A tyrosine stood out on one helix of our target, a phosphoglycerate mutase from Lactobacillales, offering a ring to lean against and a hydroxyl for hydrogen bonding. Beside it lay a small helical binder of 65 residues.

The target: MKVYLIRHSQPDFTQVDKAGYVGYGRDLTRLTTKGIQIADKVAQSPIFDKMQLLLVSPYTRTMETAMEFVKYNDVPTQVELLLHEWRPDKTGRKLEGYQQVKSAYNDYVHGTHNSGFDYETPQDIINRVESVLDKYKNKYSCIGCVTHGQVIRQMVGLNLKTQIPYCGIYQIDYD

The starting binder: MSFEETVALLKRLFEKAEKHPKADFEELFDVSVILDEVMEKGPGSKYTIEDILILIDRLREILKR

Predicted structure:
Amino acid sequence: MKVYLIRHSQPDFTQVDKAGYVGYGRDLTRLTTKGIQIADKVAQSPIFDKMQLLLVSPYTRTMETAMEFVKYNDVPTQVELLLHEWRPDKTGRKLEGYQQVKSAYNDYVHGTHNSGFDYETPQDIINRVESVLDKYKNKYSCIGCVTHGQVIRQMVGLNLKTQIPYCGIYQIDYD
Amino acid sequence: MSFEETVALLKRLFEKAEKHPKADFEELFDVSVILDEVMEKGPGSKYTIEDILILIDRLREILKR
């Protein structure tokens, strides 16, 4: 099965940060006006012409990106929970600040346990994303996923120095 | 520029970007991890001057927002 992994467009955290939204509350934020324009341009990509299904992570930024794609393309679309971004703590412990999330990220990159958080490992990301793709691999030959930077990094095998641009398109073969 | 001069530039831009109101945390975290290694290991790090210049360009984009 051919899978297109697409990063969400540019989010605007200004309003949610001013209003004190924390944890998943920050993920309620919308795309910037520029973020919508980027998604509209990418919606014209030929990858959608043969795409049989578009899966979307349940964040506003990924859903708004997909909304722009489906304005110009007749692709059945549904939400998939397990396409979510990297979790800095799997126990659901509240991470409220930049420094706490940064500490968990350092552990995730190095395979260390200095932060005391139960961070989602590279293998944890791969396992949950493969559990999604397994549901579709015998039904479809070409699908898309609107997802996040760490998901794409792990599924494609990208190193830390590689930038994943907003609405960046990556292809894998999943069998 | 030398390796040391390039790292010094990366560090200055990172400190500005870390305070930038439109910087995304994920964009900063990758740079932070690489900066810590190149500061610790110097020219013995696995990252080249070219790798560091790529990160400088990413930070300059953030600072233009």
């Amino acid at each position: 099965m051919k899978v297109y992994l697409i990063r969400h467009s540019q989010p605007d955290f200004t309003q949610v940060d001013k209003a004190g939204y924390v944890g998943y509350g920050r993920d309620l934020t919308r795309l910037t006006t520029k973020g919508i324009q980027i998604a509209d341009k990418v919606a014209q990509s030929p990858i959608f012409d043969k795409m049989q299904l578009l899966l979307v992570s349940p964040y506003t930024r990924t859903m708004e990106t997909a909304m722009e794609f489906v304005k110009y393309n007749d692709v059945p679309t549904q939400v998939e929970l397990l396409l979510h971004e990297w979790r800095p703590d799997k126990t659901g412990r509240k991470l409220e600040g930049y420094q706490q999330v940064k500490s968990a990220y350092n552990d995730y990159v190095h395979g260390t346990h200095n932060s005391g958080f139960d961070y989602e490992t590279p293998q944890d990301i791969i396992n949950r994303v493969e559990s999604v793709l397994d549901k579709y691999k015998n039904k479809y030959s070409c699908i898309g996923c609107v997802t996040h930077g760490q998901v794409i990094r792990q599924m494609v095998g990208l190193n830390l120095k590689t930038q994943i641009p907003y609405c960046g398109i990556y292809q894998i073969d999943y069998d | 520029m030398s390796f040391e001069e390039t790292v010094a530039l990366l560090k200055r831009l990172f400190e500005k970007a870390e305070k930038h109101p439109k910087a995304d945390f994920e964009e900063l975290f990758d740079v932070s991890v690489i900066l810590d290694e190149v500061m610790e290991k110097g020219p013995g790090s696995k990252y080249t001057i070219e790798d560091i210049l790529i990160l400088i360009d990413r930070l300059r984009e953030i600072l233009k927002r």

The structures and effects on binding described here came from a structure prediction model, so they are presumably sensible estimates, but none was measured.

That tyrosine was the target's Tyr98. The binder's first helix reached it, the second ran past it toward the target's Tyr105 and Leu160, and the third met the loop carrying the target's Lys161 and Gln163. Each design was compared with the baseline, the best binder up to that point. Mutated residues always belonged to the binder, and their contact partners to the target.

## Design 1: positions 27 and 51

Aspartate in place of Glu27, with serine in place of Asp51, ranked worse than the starting binder. On the second helix, Glu27 had only grazed the target's Tyr166, whereas aspartate hydrogen-bonded to it and formed a salt bridge with Arg7. On the third helix, serine exchanged a salt bridge to the target's Lys161 for a hydrogen bond. Losing that charge pair may have outweighed the gains, though the mutations were not separated.

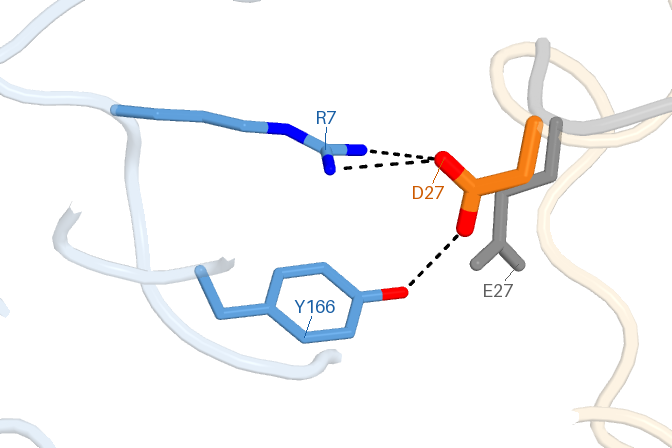
Aspartate in place of Glu27 near Arg7 and Tyr166, with the old side chain gray, the new one orange and the target's residues blue. Here and below, any dashes link polar atoms that lie close in one sampled model; the description keeps to bonds found in a majority of the models.

## Design 2: positions 53 and 58

Valine in place of Leu53 and tryptophan in place of Arg58 were predicted to be tolerated. Neither residue at 53 touched the target consistently. Further along the third helix, tryptophan gave up arginine's hydrogen bond to the backbone of the target's Lys161 but still lay against Gln163, which perhaps sufficed. With no gain, the baseline stood.

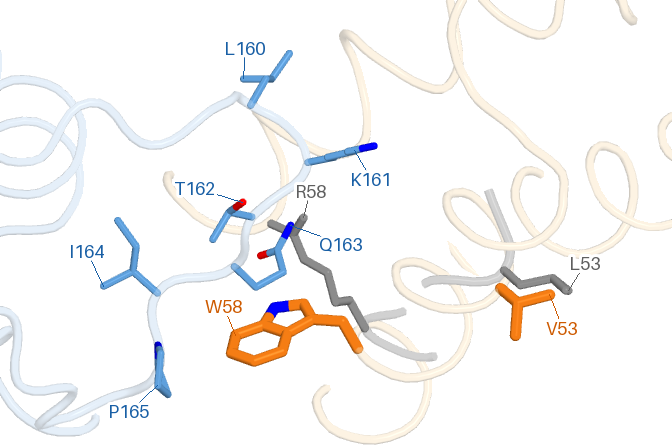
Tryptophan in place of Arg58 and valine in place of Leu53, with the target's loop from Leu160 to Pro165.

## Design 3: position 58

With histidine in place of Arg58, predicted affinity was lower. Histidine kept neither the backbone hydrogen bond nor the contact with the target's Gln163, and the binder settled in a different pose. The small ring probably lacked the reach of arginine or tryptophan.

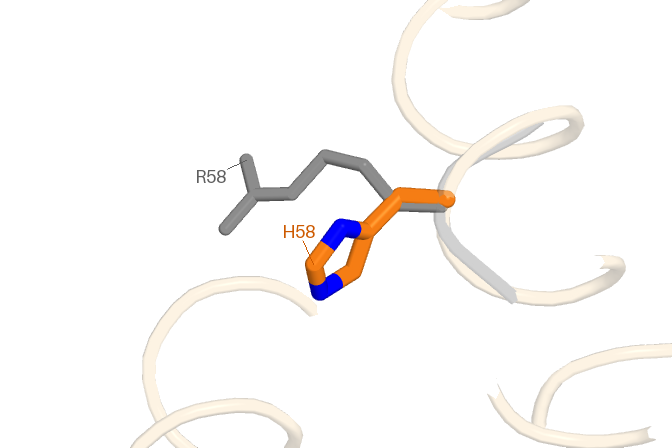
Histidine in place of Arg58, with the old binder laid onto the new pose and no target residue close enough to draw.

## Design 4: position 28

Alanine in place of Leu28 was predicted to be severely damaging. Leucine had rested on the target's Tyr98 from the second helix, and without it no reliable pose emerged. A methyl group presumably covered too little of the ring, or gave the binder's own fold too little support.

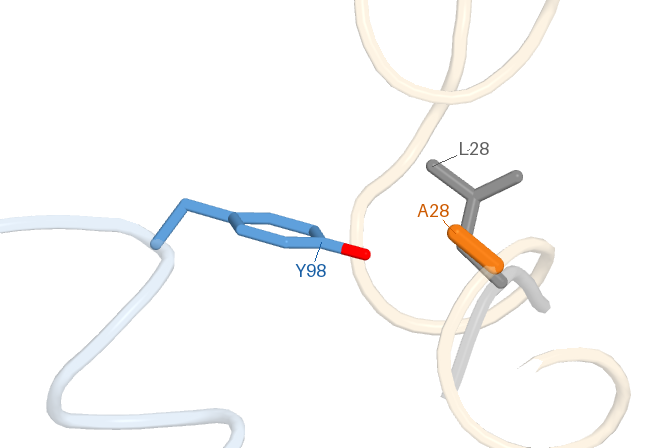
Alanine in place of Leu28, beside the target's Tyr98.

## Design 5: position 29

Valine in place of Phe29 ranked worse. The phenyl ring had spanned the target's Tyr98, Val101, Lys102 and Tyr105, while valine reached only Tyr105. Other binder residues picked up contacts, but Glu18 lost its hydrogen bond to Tyr98. Being hydrophobic was apparently not enough on so broad a surface.

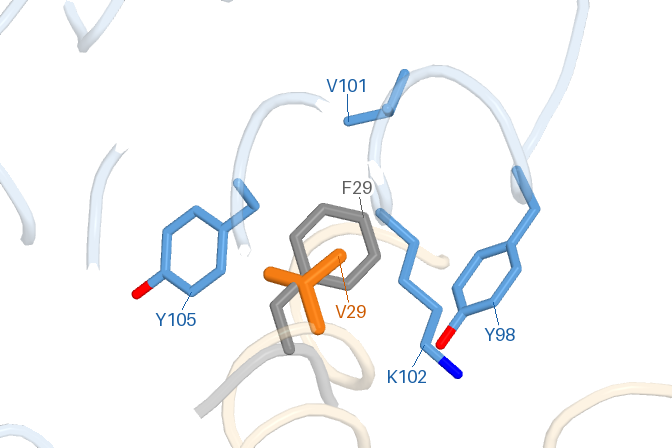
Valine in place of Phe29, among the target's Tyr98, Val101, Lys102 and Tyr105.

## Design 6: positions 25 and 29

Predicted affinity was far lower with alanine in place of Phe25 and lysine in place of Phe29. Both rings had pressed on the target's Tyr98, with Phe25 also against its Arg26, and the model could no longer place the binder with confidence. Stripping away aromatic surface while adding a positive charge near the target's Lys102 was a plausible cause.

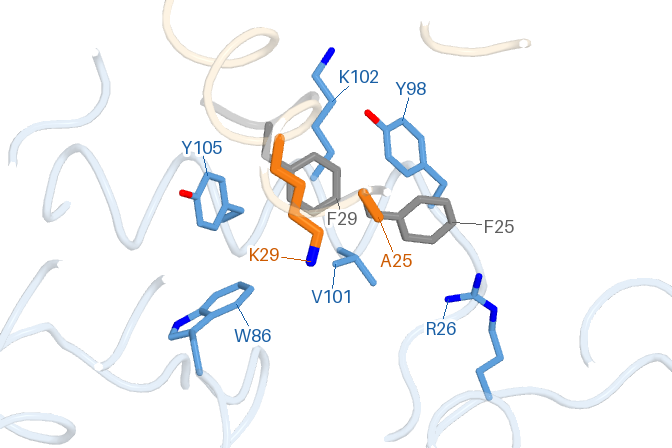
Alanine in place of Phe25 and lysine in place of Phe29, with target residues including Arg26, Tyr98, Lys102 and Tyr105.

## Design 7: position 18

Proline in place of Glu18 ranked far worse. From the first helix, glutamate had leaned on and hydrogen-bonded to the target's Tyr98 and made a salt bridge with Lys102. No dependable pose remained. Proline could supply neither polar interaction and may also have distorted the helix.

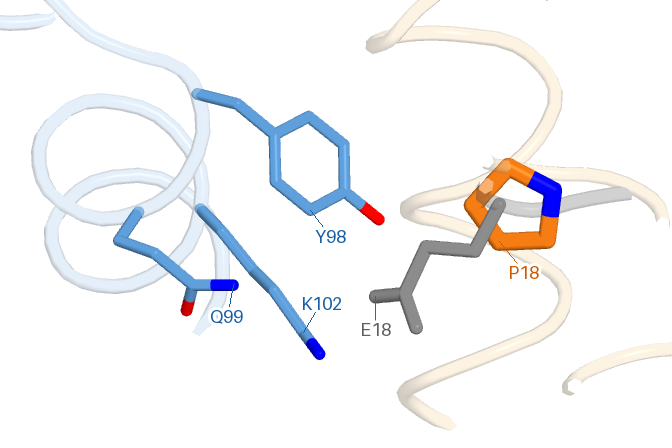
Proline in place of Glu18, laid onto the earlier pose near the target's Tyr98, Gln99 and Lys102.

## Design 8: positions 18 and 58

Methionine in place of Glu18, together with leucine in place of Arg58, was predicted to be damaging. Methionine still touched the target's Tyr98 but lost the hydrogen bond and the salt bridge to Lys102. Leucine found no lasting partner, and the pose shifted. Either loss could have been responsible, and the starting binder remained the baseline.

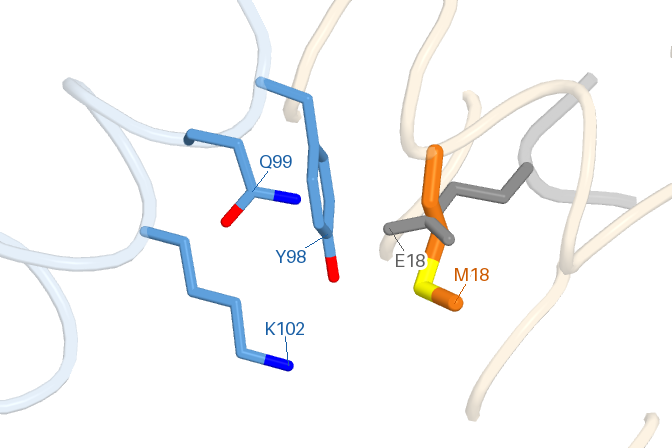
Methionine in place of Glu18, near the target's Tyr98, Gln99 and Lys102.

## Design 9: position 25

Tryptophan in place of Phe25 was predicted to be advantageous. The larger ring kept the contacts with the target's Arg26 and Tyr98 and extended to Gly97 and Val101, probably filling the space more completely. Elsewhere, the binder's Asp24 gained a hydrogen bond to the target's Tyr166, while its Ser32 lost one to Lys102. This design became the baseline.

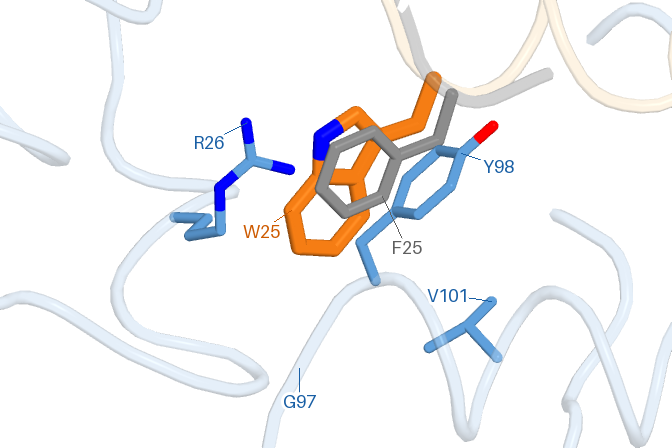
Tryptophan in place of Phe25, with the target's Arg26, Gly97, Tyr98 and Val101.

## Design 10: position 14

Tyrosine in place of Phe14 left predicted affinity about the same. On the first helix, phenylalanine had only brushed the target's Tyr98 and Lys102, and the added hydroxyl hydrogen-bonded to both. Such bonds may merely have replaced bonds to water. The mutation was not kept.

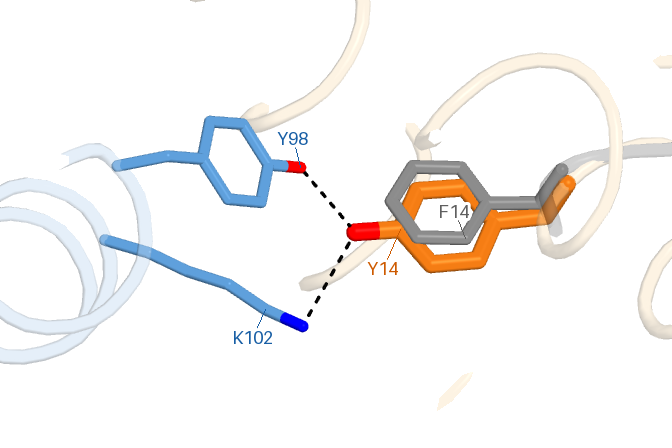
Tyrosine in place of Phe14, beside the target's Tyr98 and Lys102.

## Design 11: positions 18 and 36

Aspartate in place of Glu18 and glutamate in place of Asp36 ranked worse. Aspartate preserved the contacts with the target's Tyr98 but lost the salt bridge to Lys102, presumably because it was a carbon shorter. Position 36 skimmed the target's Asn106 before and after, making position 18 the likelier cause, although the binder's Val33 also slipped off the target's Val109.

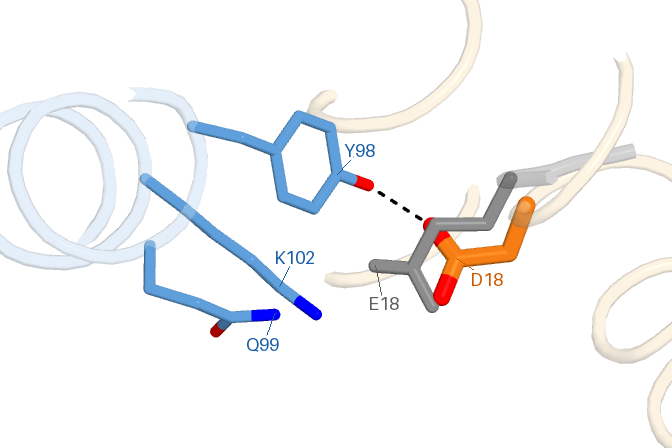
Aspartate in place of Glu18, near the target's Tyr98, Gln99 and Lys102.

## Design 12: positions 25 and 30

Arginine in place of Trp25, with tyrosine in place of Asp30, was predicted to be very damaging. Arginine lost the target's Gly97 and Val101 and brought a like charge close to its Arg26. Tyrosine stayed on the target's Leu160 and reached Gln163, but gave up aspartate's hydrogen bond to Tyr105 and salt bridge with Arg153. Repulsion and poorer packing may both have contributed.

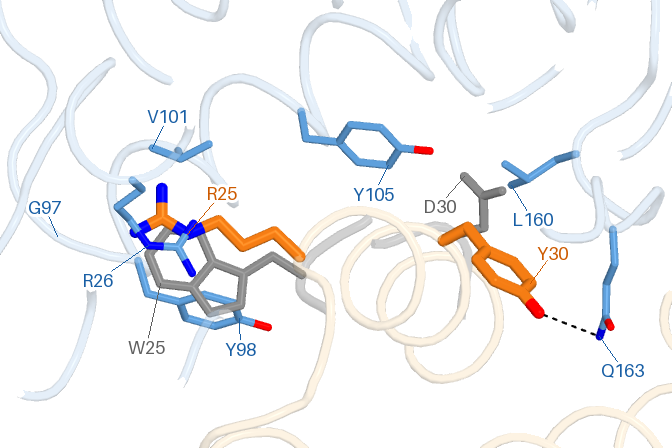
Arginine in place of Trp25 and tyrosine in place of Asp30, with target residues including Arg26, Tyr98, Tyr105 and Leu160.

## Design 13: position 51

With tyrosine in place of Asp51, the design ranked far worse. Tyrosine hydrogen-bonded to the target's backbone at Leu160 and Lys161, but the salt bridge to Lys161 vanished. The binder's Ile34 also came away from both residues, and its Arg58 lost the backbone bond. The bulky, neutral ring seemed to unsettle the packing around this loop.

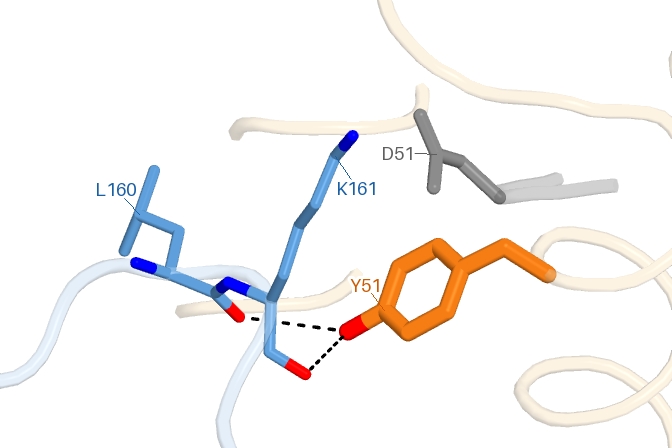
Tyrosine in place of Asp51, beside the target's Leu160 and Lys161.

## Design 14: position 25

Aspartate in place of Trp25 gave much lower predicted affinity. It formed a salt bridge with the target's Arg26 and still touched Tyr98, but no longer reached Gly97 or Val101. The binder's Leu28 also left Tyr98, and Glu18 lost its salt bridge. A complementary charge apparently could not substitute for a broad ring.

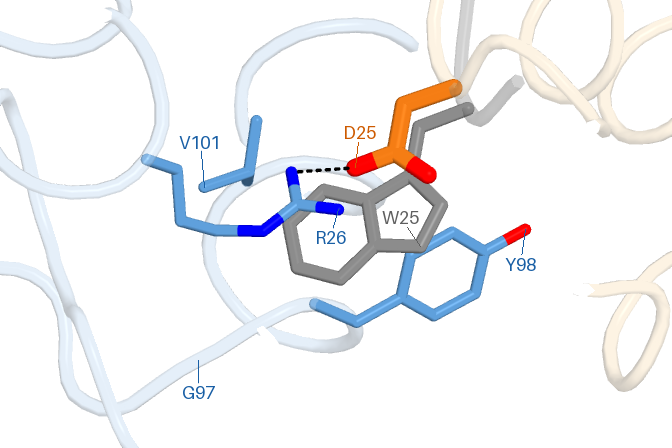
Aspartate in place of Trp25, with the target's Arg26, Gly97, Tyr98 and Val101.

## Design 15: positions 29 and 30

Tyrosine in place of Phe29 and leucine in place of Asp30 were predicted to be damaging. Tyrosine kept all of phenylalanine's partners, while leucine held the target's Leu160 but lost Tyr105 and Arg153. The cost could have come from those losses or from burying the new hydroxyl, and the contacts could not settle which.

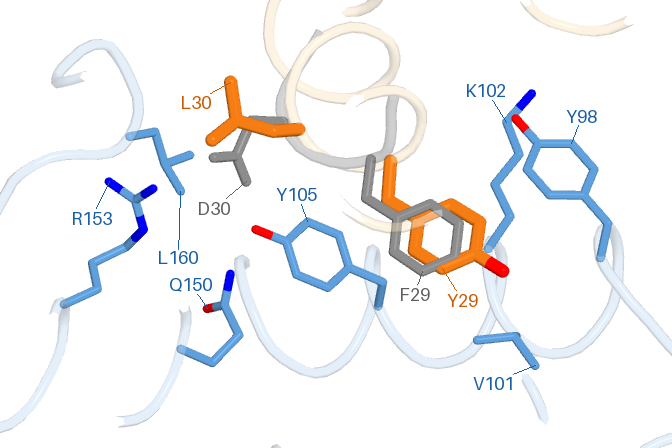
Tyrosine in place of Phe29 and leucine in place of Asp30, with target residues including Tyr98, Tyr105, Arg153 and Leu160.

## Design 16: positions 25 and 40

Aspartate in place of Trp25, now with lysine in place of Glu40, ranked far worse. Position 40 had no regular contact with the target in either form. Aspartate again paired with the target's Arg26 at the expense of Gly97 and Val101, and since it had done similar predicted harm alone, it probably explained this result.

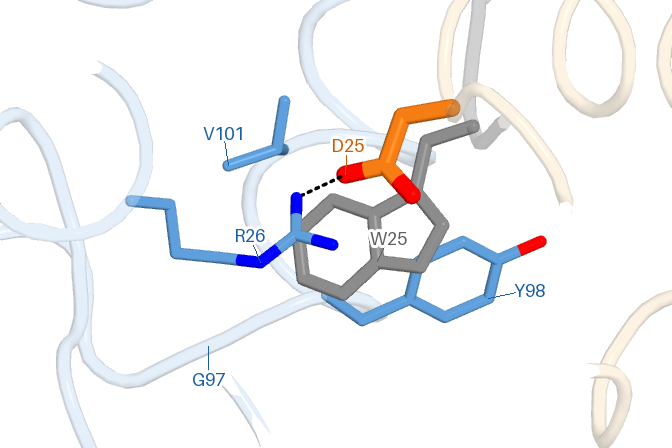
Aspartate in place of Trp25, among the target's Arg26, Gly97, Tyr98 and Val101.

## Design 17: positions 25 and 26

Predicted affinity was much lower with glutamine in place of Trp25 and asparagine in place of Glu26. Glutamine retained only the target's Tyr98. Asparagine hydrogen-bonded to the target's Glu85, removing a close pair of negative charges, but gave up the salt bridge to Arg7. Losing the ring was the likely burden, though it was not isolated here. The baseline was still design 9.

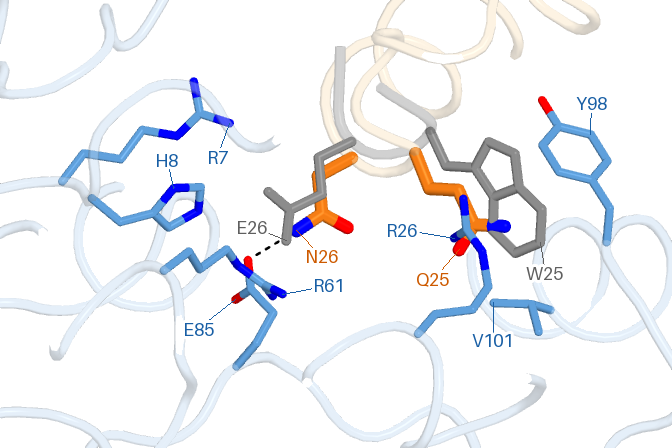
Glutamine in place of Trp25 and asparagine in place of Glu26, with target residues including Arg7, Arg26, Glu85 and Tyr98.

## Design 18: positions 30 and 58

Proline in place of Asp30, with tryptophan in place of Arg58, ranked better. Proline abandoned the salt bridge to the target's Arg153 but nestled against both Tyr105 and Leu160, a combination that leucine and tyrosine had not managed. Tryptophan again lay on the target's Gln163, and the binder's Glu27 gained a salt bridge with Arg7. Proline's compact ring may have suited the spot, but it was never tried alone. Both mutations entered the baseline.

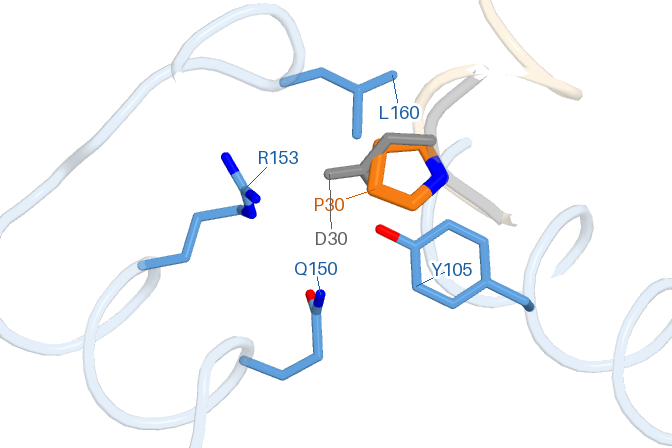
Proline in place of Asp30, near the target's Tyr105, Gln150, Arg153 and Leu160.

## Design 19: positions 26 and 27

Methionine in place of Glu26 and aspartate in place of Glu27 were predicted to be advantageous. Glu26 had formed salt bridges with the target's Arg7 and Arg61 and a hydrogen bond to His8, but sat close to the negative Glu85. Methionine traded those bonds for uncharged packing against Glu85 and Trp86, while aspartate maintained the links to Arg7 and Tyr166. Relieving the repulsion while keeping an acid on Arg7 plausibly explained the gain, and both mutations were kept.

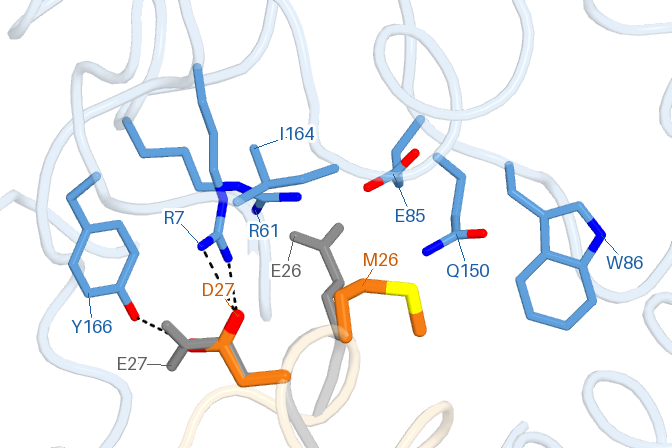
Methionine in place of Glu26 and aspartate in place of Glu27, with target residues including Arg7, Glu85, Trp86 and Tyr166.

## What the predictions favored

Design 19 was the best overall and ranked far better than the start, with a confidently predicted interface. It carried Trp25, Met26, Asp27, Pro30 and Trp58.

Its sequence: MSFEETVALLKRLFEKAEKHPKADWMDLFPVSVILDEVMEKGPGSKYTIEDILILIDWLREILKR

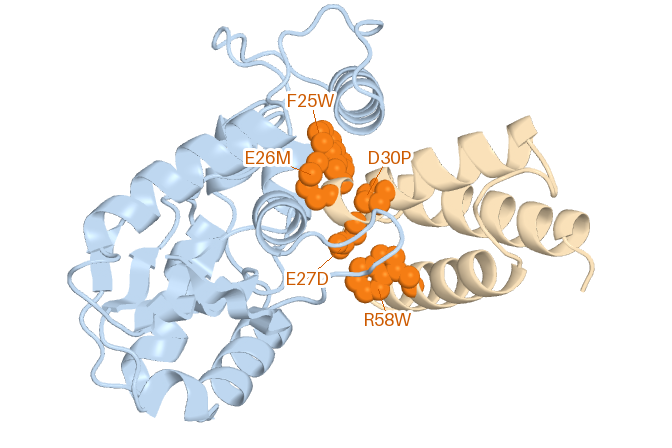
The whole final complex, with the target pale blue, the binder pale orange and the side chains that differ from the start as orange spheres.

Above all, the predictions favored broad aromatic cover around the target's Tyr98 and Val101, from tryptophan at binder position 25 and phenylalanine at 29, with leucine retained at 28. Hydrophobic contact continued through Pro30, Val33 and Ile34 across the target's Tyr105, Val109 and Leu160.

Around that patch, they favored acids that could reach the target's positive charges: glutamate at 18 for Lys102, aspartate at 51 for Lys161, and an acid at 27 for Arg7. Position 58 suited a side chain long enough to lie on the target's Gln163, and position 26 an uncharged methionine beside Glu85 and Trp86. The choices at 26, 27, 30 and 58 were less certain because they entered in pairs.

The changes to avoid, by these predictions, were small or charged residues at 25 and 29, alanine at 28, proline at 18 and a bulky neutral ring at 51. New hydrogen bonds and salt bridges did not make up for lost packing around the target's Tyr98.